# Nanobody replacements at a helical site on a USP8_dimer domain protein

A lone cysteine sits among hydrophobic and charged side chains at this site, a helical surface of the USP8_dimer domain-containing protein from Panagrellus redivivus. The binder is a nanobody of 122 residues.

Target sequence: MPLIKVCQSLDSLYNIAMAYLTEKDIEKAFGYFLRFVDAVVEQLPKHPNYSSITPEYNDKLCRRTIHAISTAEKLKTEIFKSYCS

Starting nanobody: QVQLQESGGGSVQAGGSLTLSCAASGYNDRVKLNGWFRQAPGKENEGVAAIFPPGGKITYADSVKGRFTISRDNAKDTVYLRMNSLKPEDTAIYYCASLYRDKETGGLEFYWGQGTQVTVSS

The predicted pose of the binder on its target:
């Protein structure tokens, strides 16, 4: 798969996660944030053309990753509370 | 199983400096991210800085760029956050976090420290 298509898929994963967050579907939002984090930290660095990613786009991905992590941890707490209430 | 312990927090006046340390204990040979996050009173947790070990990419929140430096000492399993030119807005509890793939579950696991308080007075 071309790198440009991988990057478009990453953008889609993040946007889907944000959409479910807005709809308050916290379990789906949580799942998509985790898929995004895994794709950025585990899968993307293995792409043969990974070094061709611009510094600007890579910064965007990394900033979205730390946002996804903090949001996922908040959602995990909310999901746990929903089972205990 | 993996535990993270922050140290180095405290009180300083605006313009001051602090260096936070995060020591790991337990076995964690597949780290995918080391990061610092913070939570100010009444605010949500926000990412401050992170290192992505595959490739060594470092990122910062816009509010701390140029003032904070994250680094990692692999031999000591320790992550640092050097904070310069501190502002009252930097007052928060600072948490270190590590993300790694759990060998048994195959899933990504987040481990968080207990937090260290940083207070910056004007």
């Amino acid at each position: 798969m071309p790198l440009i298509k991988v990057c478009q898929s990453l953008d889609s994963l993040y946007n889907i996660a944000m959409a479910y967050l807005t709809e308050k579907d916290i379990e789906k939002a949580f799942g998509y944030f985790l898929r995004f984090v895994d794709a950025v930290v585990e899968q993307l660095p293995k792409h043969p053309n990974y070094s061709s990613i611009t510094p600007e786009y890579n910064d965007k991905l990394c900033r979205r990753t730390i946002h996804a992590i903090s949001t996922a941890e908040k959602l995990k707490t909310e999901i746990f509370k929903s089972y205990c209430s | 199983q993996v535990q993270l312990q922050e140290s180095g927090g405290g009180s300083v006046q605006a313009g001051g400096s602090l260096t936070l340390s995060c020591a790991a204990s337990g076995y964690n040979d597949r780290v995918k991210l080391n990061g610092w996050f913070r939570q100010a009173p009444g605010k949500e947790n926000e990412g401050v800085a992170a290192i992505f070990p595959p490739g060594g990419k470092i990122t910062y929140a816009d509010s701390v760029k140029g003032r904070f430096t994250i680094s990692r000492d692999n031999a000591k399993d320790t992550v640092y956050l050097r904070m310069n030119s501190l502002k009252p807005e930097d007052t928060a509890i600072y948490y270190c976090a590590s993300l790694y793939r759990d060998k048994e579950t195959g899933g990504l696991e987040f481990y968080w420290g207990q937090g260290t308080q940083v207070t910056v007075s004007s």

Every structure and outcome here is a model's prediction, and none comes from experiment. Numbering is sequential along each chain and follows no antibody scheme. Each candidate is made from, and compared with, the template, meaning the best design so far.

## Phe110 to Trp

Calculations indicate that Phe110 to Trp is about neutral toward complex formation. In CDR3, the phenylalanine rests against target Leu34, Ile69 and Glu73. Tryptophan keeps the first two contacts, reaches target Val37 and Ala72, and hydrogen-bonds to Glu73. The wider reach brings no evident gain, and phenylalanine stays.

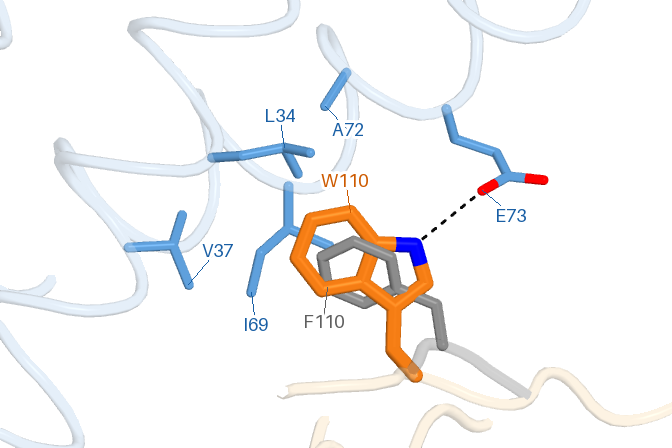
Phe110 to Trp, with the old side chain gray, the new one orange, and target Leu34, Val37, Ile69, Ala72 and Glu73 blue. Each close-up shows one of several predicted models, with close polar atoms joined by dashes; the discussion ignores those that don't recur across predictions.

## Gly55 to Leu

Introducing Gly55 to Leu increases predicted affinity. This CDR2 glycine has no lasting contact, whereas leucine lies against target Pro45 and Tyr50 and forms a backbone hydrogen bond with the tyrosine. Covering these rings with a nonpolar side chain plausibly explains the gain. Leu55 enters the template.

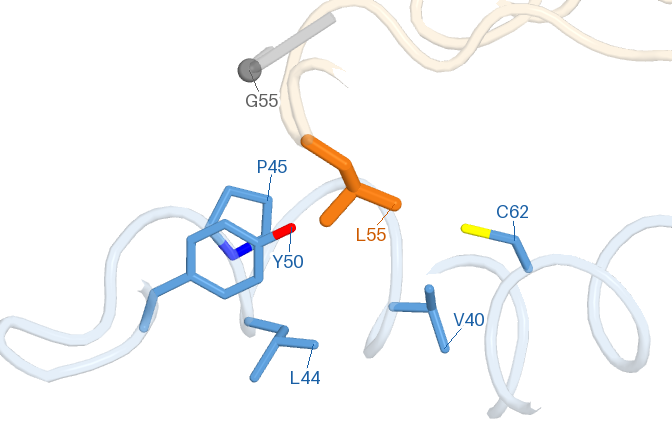
Gly55 to Leu, with target Leu44, Pro45 and Tyr50.

## Phe52 to Leu

With Phe52 to Leu, the modelled binder greatly underperforms the template. The CDR2 ring spans target Val41, Cys62, Thr65 and Ile66, but leucine reaches only the cysteine. Binder Thr59 also loses its hydrogen bond to target Asp59. Hydrophobicity alone seems insufficient for this patch.

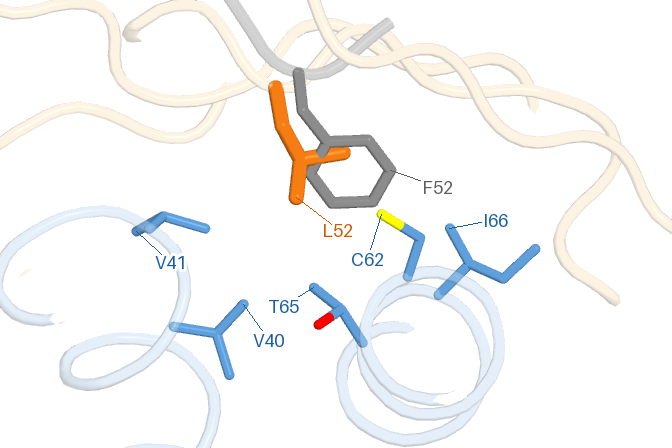
Phe52 to Leu, with target Val41, Cys62, Thr65 and Ile66.

## Thr59 to Phe

The expected consequence of Thr59 to Phe is roughly preserved binding. This CDR2 position trades its hydrogen bond to target Asp59 and contact with Cys62 for packing against Arg63, while keeping Ile66. Elsewhere, binder Lys57 gains a salt bridge to target Asp59 and binder Asp62 loses one to target Arg63. These and other shifts may cancel out, and threonine stays.

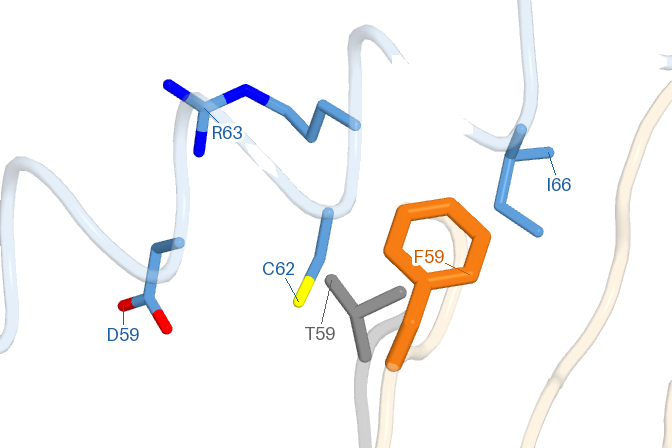
Thr59 to Phe, with target Asp59, Cys62, Arg63 and Ile66.

## Lys57 to Gln

Calculations indicate that Lys57 to Gln disfavors complex formation. Glutamine keeps this CDR2 position against target Asn58 and Cys62, even adding a hydrogen bond to Asn58. The cost may lie nearby, where binder Leu55 loses its contact with target Pro45 and its backbone bond to Tyr50.

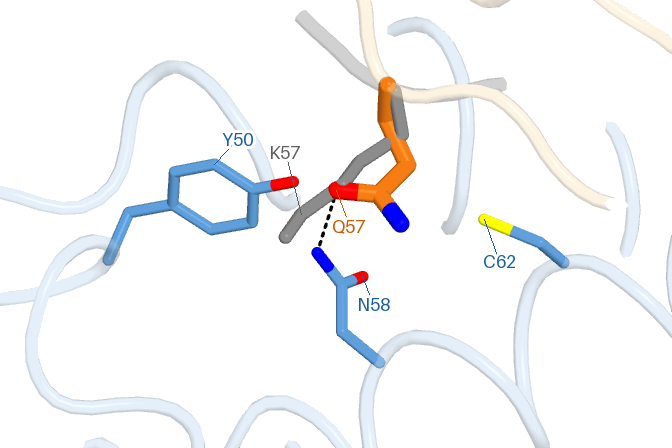
Lys57 to Gln, with target Tyr50, Asn58 and Cys62.

## Arg101 to Tyr

Introducing Arg101 to Tyr sharply decreases predicted affinity. The CDR3 arginine forms salt bridges with target Asp38 and Glu42. Tyrosine still touches Glu42 but has no charge to pair with either acid, the likely reason for the drop. Binder Lys32 also loses its packing against target Glu42, and binder Asp62 its bridge to target Arg63.

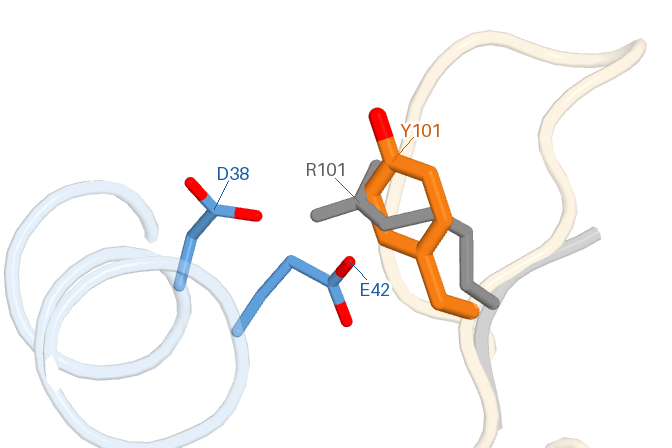
Arg101 to Tyr, with target Asp38 and Glu42.

## Phe52 to Asp and Leu55 to Phe

With Phe52 to Asp and Leu55 to Phe together, the modelled binder falls far below the template. It cannot be placed reliably on the target, so its contacts are unknown. A carboxylate would probably be costly on the largely nonpolar patch under binder Phe52, but the two effects cannot be separated.

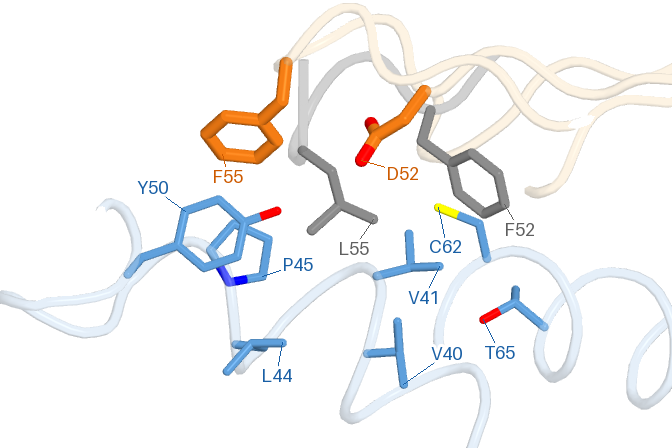
Phe52 to Asp and Leu55 to Phe, with target Val41, Pro45, Tyr50 and Cys62.

## Arg101 to Phe

The computed consequence of Arg101 to Phe is much weaker binding. Like tyrosine, the ring leans on target Glu42 while the salt bridges to Asp38 and Glu42 vanish, with the same losses elsewhere. Both results suggest that this acidic patch needs a positive partner.

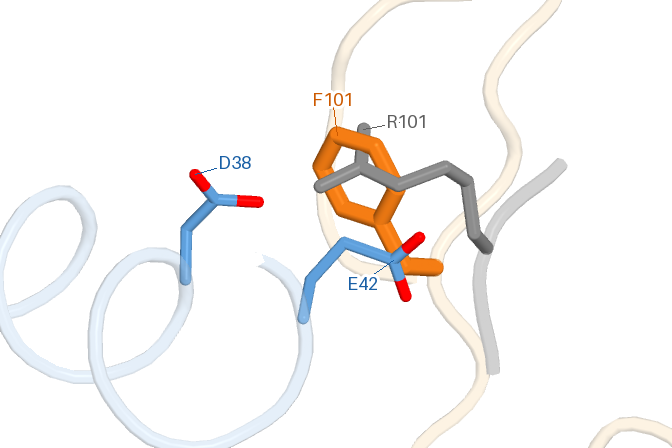
Arg101 to Phe, with target Asp38 and Glu42.

## Phe52 to Ile and Leu55 to Phe

Calculations indicate that Phe52 to Ile with Leu55 to Phe strongly disfavors complex formation. Isoleucine retains only target Val41, and the new phenylalanine only target Tyr50, without the backbone bond. Gains elsewhere, including a salt bridge from binder Lys65 to target Asp59, do not compensate. Either replacement, or both, could be responsible.

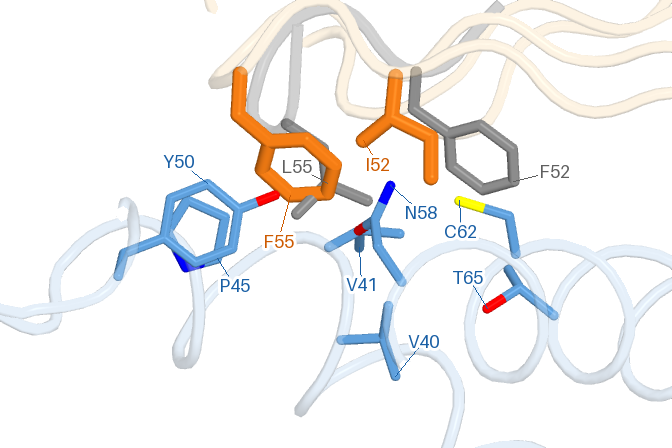
Phe52 to Ile and Leu55 to Phe, with target Val41, Pro45, Tyr50 and Cys62.

## Lys32 to Ile

Introducing Lys32 to Ile greatly decreases expected affinity. Isoleucine preserves this CDR1 position's packing against target Val41 and Glu42, but gives up the salt bridge to Glu42. The missing charge is the likeliest cause, although binder Pro54 and Trp112 also lose packing contacts.

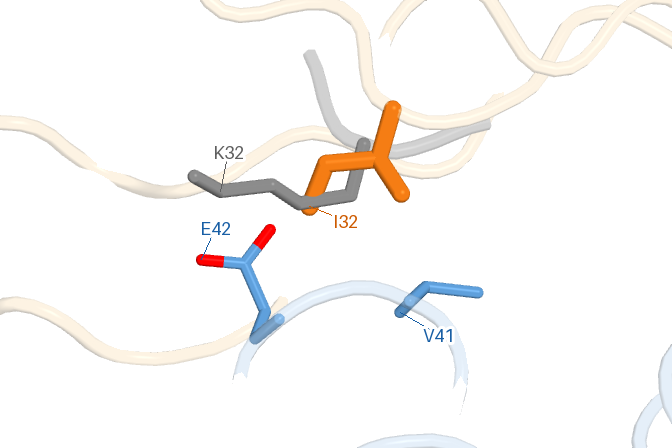
Lys32 to Ile, with target Val41 and Glu42.

## Leu55 to Gln

With Leu55 to Gln, the modelled binder underperforms the template. Glutamine still meets target Tyr50 but lacks the backbone bond, and neither it nor binder Pro54 holds on to target Pro45. A polar amide appears to suit these rings less well than leucine does.

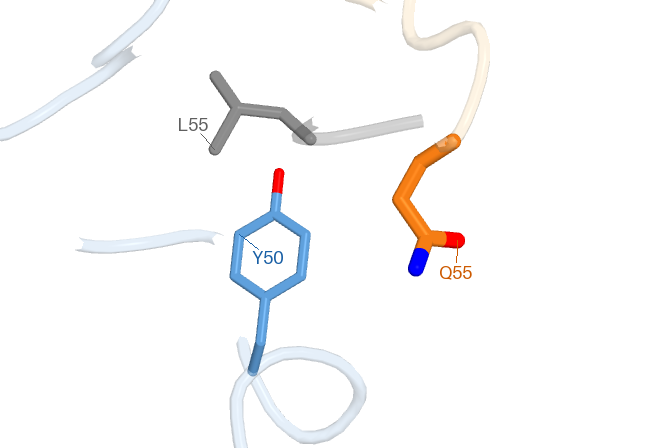
Leu55 to Gln beside target Tyr50, with the old binder superimposed on the new pose.

## Phe52 to Tyr

The predicted consequence of Phe52 to Tyr is greatly weakened binding. Only a hydroxyl is added, yet no dependable arrangement of the complex emerges. The patch around target Val41 and Cys62 may lack room or a polar partner for it, though there are no contacts to confirm this.

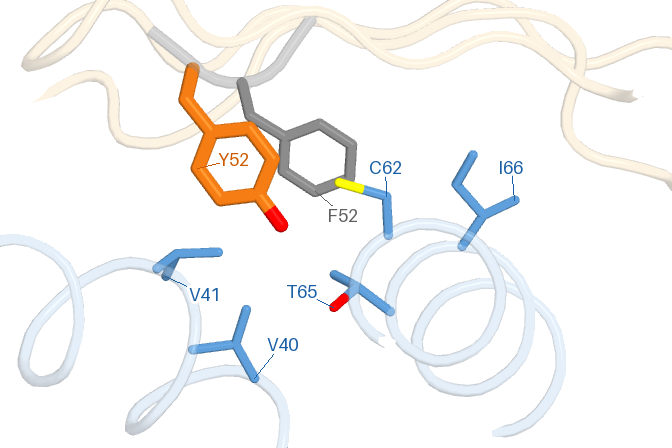
Phe52 to Tyr, with target Val41, Cys62, Thr65 and Ile66.

## Phe52 to Thr and Leu55 to Val

Calculations indicate that Phe52 to Thr with Leu55 to Val heavily disfavors complex formation. Both side chains become shorter and branch close to the backbone, so they may fall short of the surfaces around target Cys62 and Tyr50. The binder's position is too uncertain to test that reading.

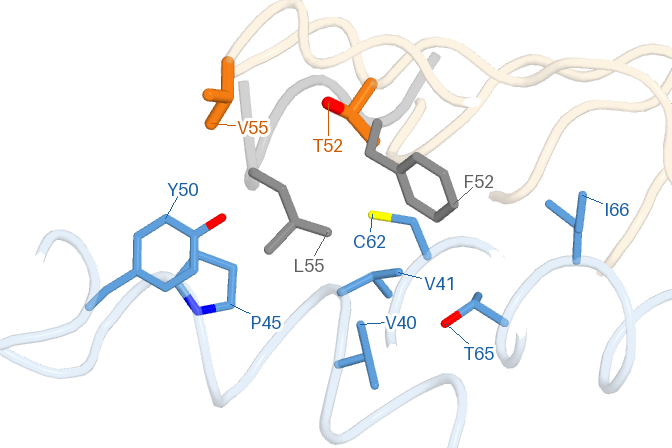
Phe52 to Thr and Leu55 to Val, overlaid on the earlier design's pose, with target Val41, Pro45, Tyr50 and Cys62.

## Phe52 to Met and Thr59 to Gly

Introducing Phe52 to Met with Thr59 to Gly decreases predicted affinity. Methionine keeps only target Cys62. Glycine just grazes that cysteine, giving up threonine's contacts with target Asp59 and Ile66, and binder Leu55 loses its backbone bond. Thinner packing across CDR2 probably contributes, with each replacement's share unresolved.

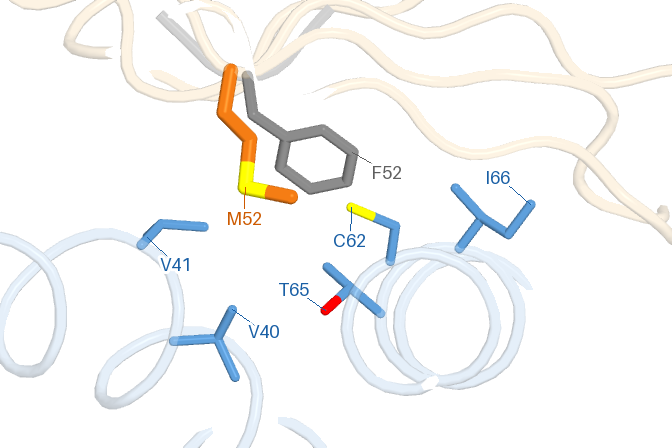
Phe52 to Met, with target Val41, Cys62, Thr65 and Ile66.

## Gly56 to Arg

With Gly56 to Arg, the modelled binder outperforms the template. Neither residue at this CDR2 position touches the target consistently, so contacts do not explain the gain. Arg56 joins Leu55 in the template.

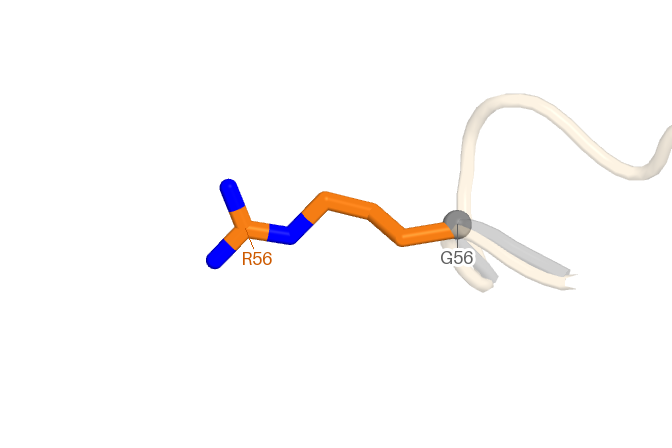
Gly56 to Arg, with no target residue near enough to draw.

## Pro54 to Gly and Phe110 to Tyr

The computed consequence of Pro54 to Gly with Phe110 to Tyr is stronger binding. In CDR2, glycine only brushes target Pro45, where proline rested, but binder Leu55 now reaches target Leu44. In CDR3, tyrosine meets target Leu34 and Ile69, whereas this template's phenylalanine meets only Ile69.

Binder Leu99 and Leu108 gain target Ile69 and Val41 respectively, while binder Phe52 loses target Ile66. Both loops may settle more favorably, but neither replacement can be credited alone. Both enter the template.

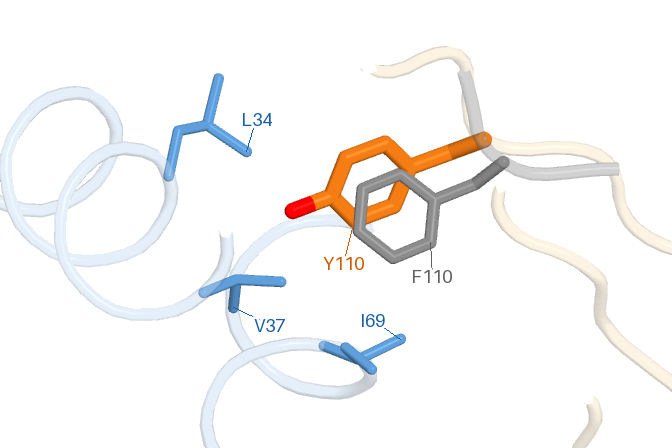
Phe110 to Tyr, with target Leu34, Val37 and Ile69.

## Leu55 to Val

Calculations indicate that Leu55 to Val strongly disfavors complex formation. Valine keeps target Pro45 and Tyr50 but loses Leu44 and the backbone bond, and binder Lys57 parts from target Asn58. Since both side chains are nonpolar, leucine's reach and shape appear to matter.

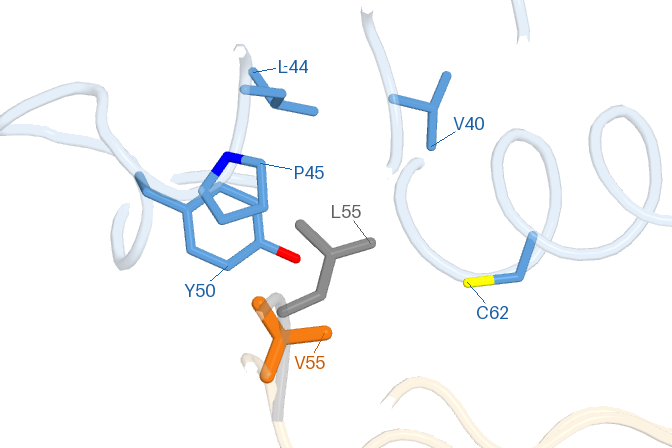
Leu55 to Val, with target Leu44, Pro45 and Tyr50.

## Lys32 to Arg

Introducing Lys32 to Arg leaves predicted affinity about unchanged. Arginine reproduces the packing against target Val41 and Glu42 and, unlike isoleucine, the salt bridge to Glu42. This supports positive charge as the useful feature here. The template keeps lysine.

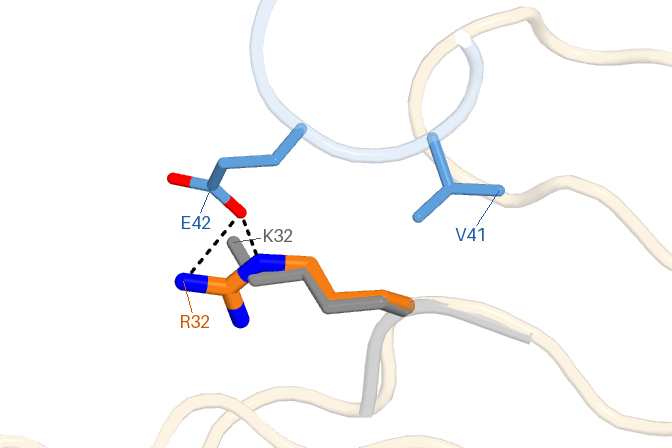
Lys32 to Arg, with target Val41 and Glu42.

## Pro54 to Gly, Gly55 to Leu, Gly56 to Arg and Phe110 to Tyr

The best design carries these four replacements. It is predicted to bind far better than the starting nanobody, and its interface is modelled with confidence.

Final sequence: QVQLQESGGGSVQAGGSLTLSCAASGYNDRVKLNGWFRQAPGKENEGVAAIFPGLRKITYADSVKGRFTISRDNAKDTVYLRMNSLKPEDTAIYYCASLYRDKETGGLEYYWGQGTQVTVSS

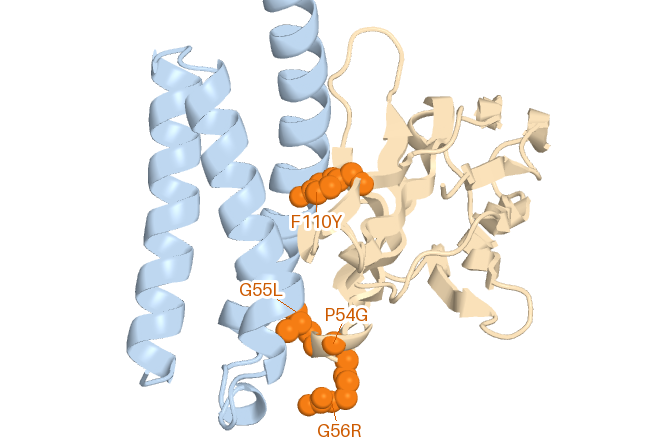
The whole final complex, with the target pale blue, the binder pale orange and side chains that differ from the start as orange spheres.

## What the target wants from a binder

The predictions favor two nonpolar anchors in CDR2: binder Phe52 against target Val41, Cys62 and Thr65, and binder Leu55 against target Leu44, Pro45 and Tyr50, with its backbone hydrogen bond intact. They also favor positive charge facing target Glu42, supplied by binder Arg101 and by lysine or arginine at position 32.

Binder Arg56 is favored for reasons the contacts leave open, and Gly54 and Tyr110 as a pair. Lysine is preferred to glutamine at binder position 57, while position 59 tolerates phenylalanine and position 110 tryptophan. In the binder's framework, Phe37 and Trp112 cover target Ile69, and Glu44 and Asp62 pair with target Lys74 and Arg63 respectively, though no candidate tests these residues.

The predictions argue against trading the positive charges at binder positions 32 and 101 for neutral bulk, making Leu55 shorter or polar, or replacing Phe52, even with a relative as close as tyrosine.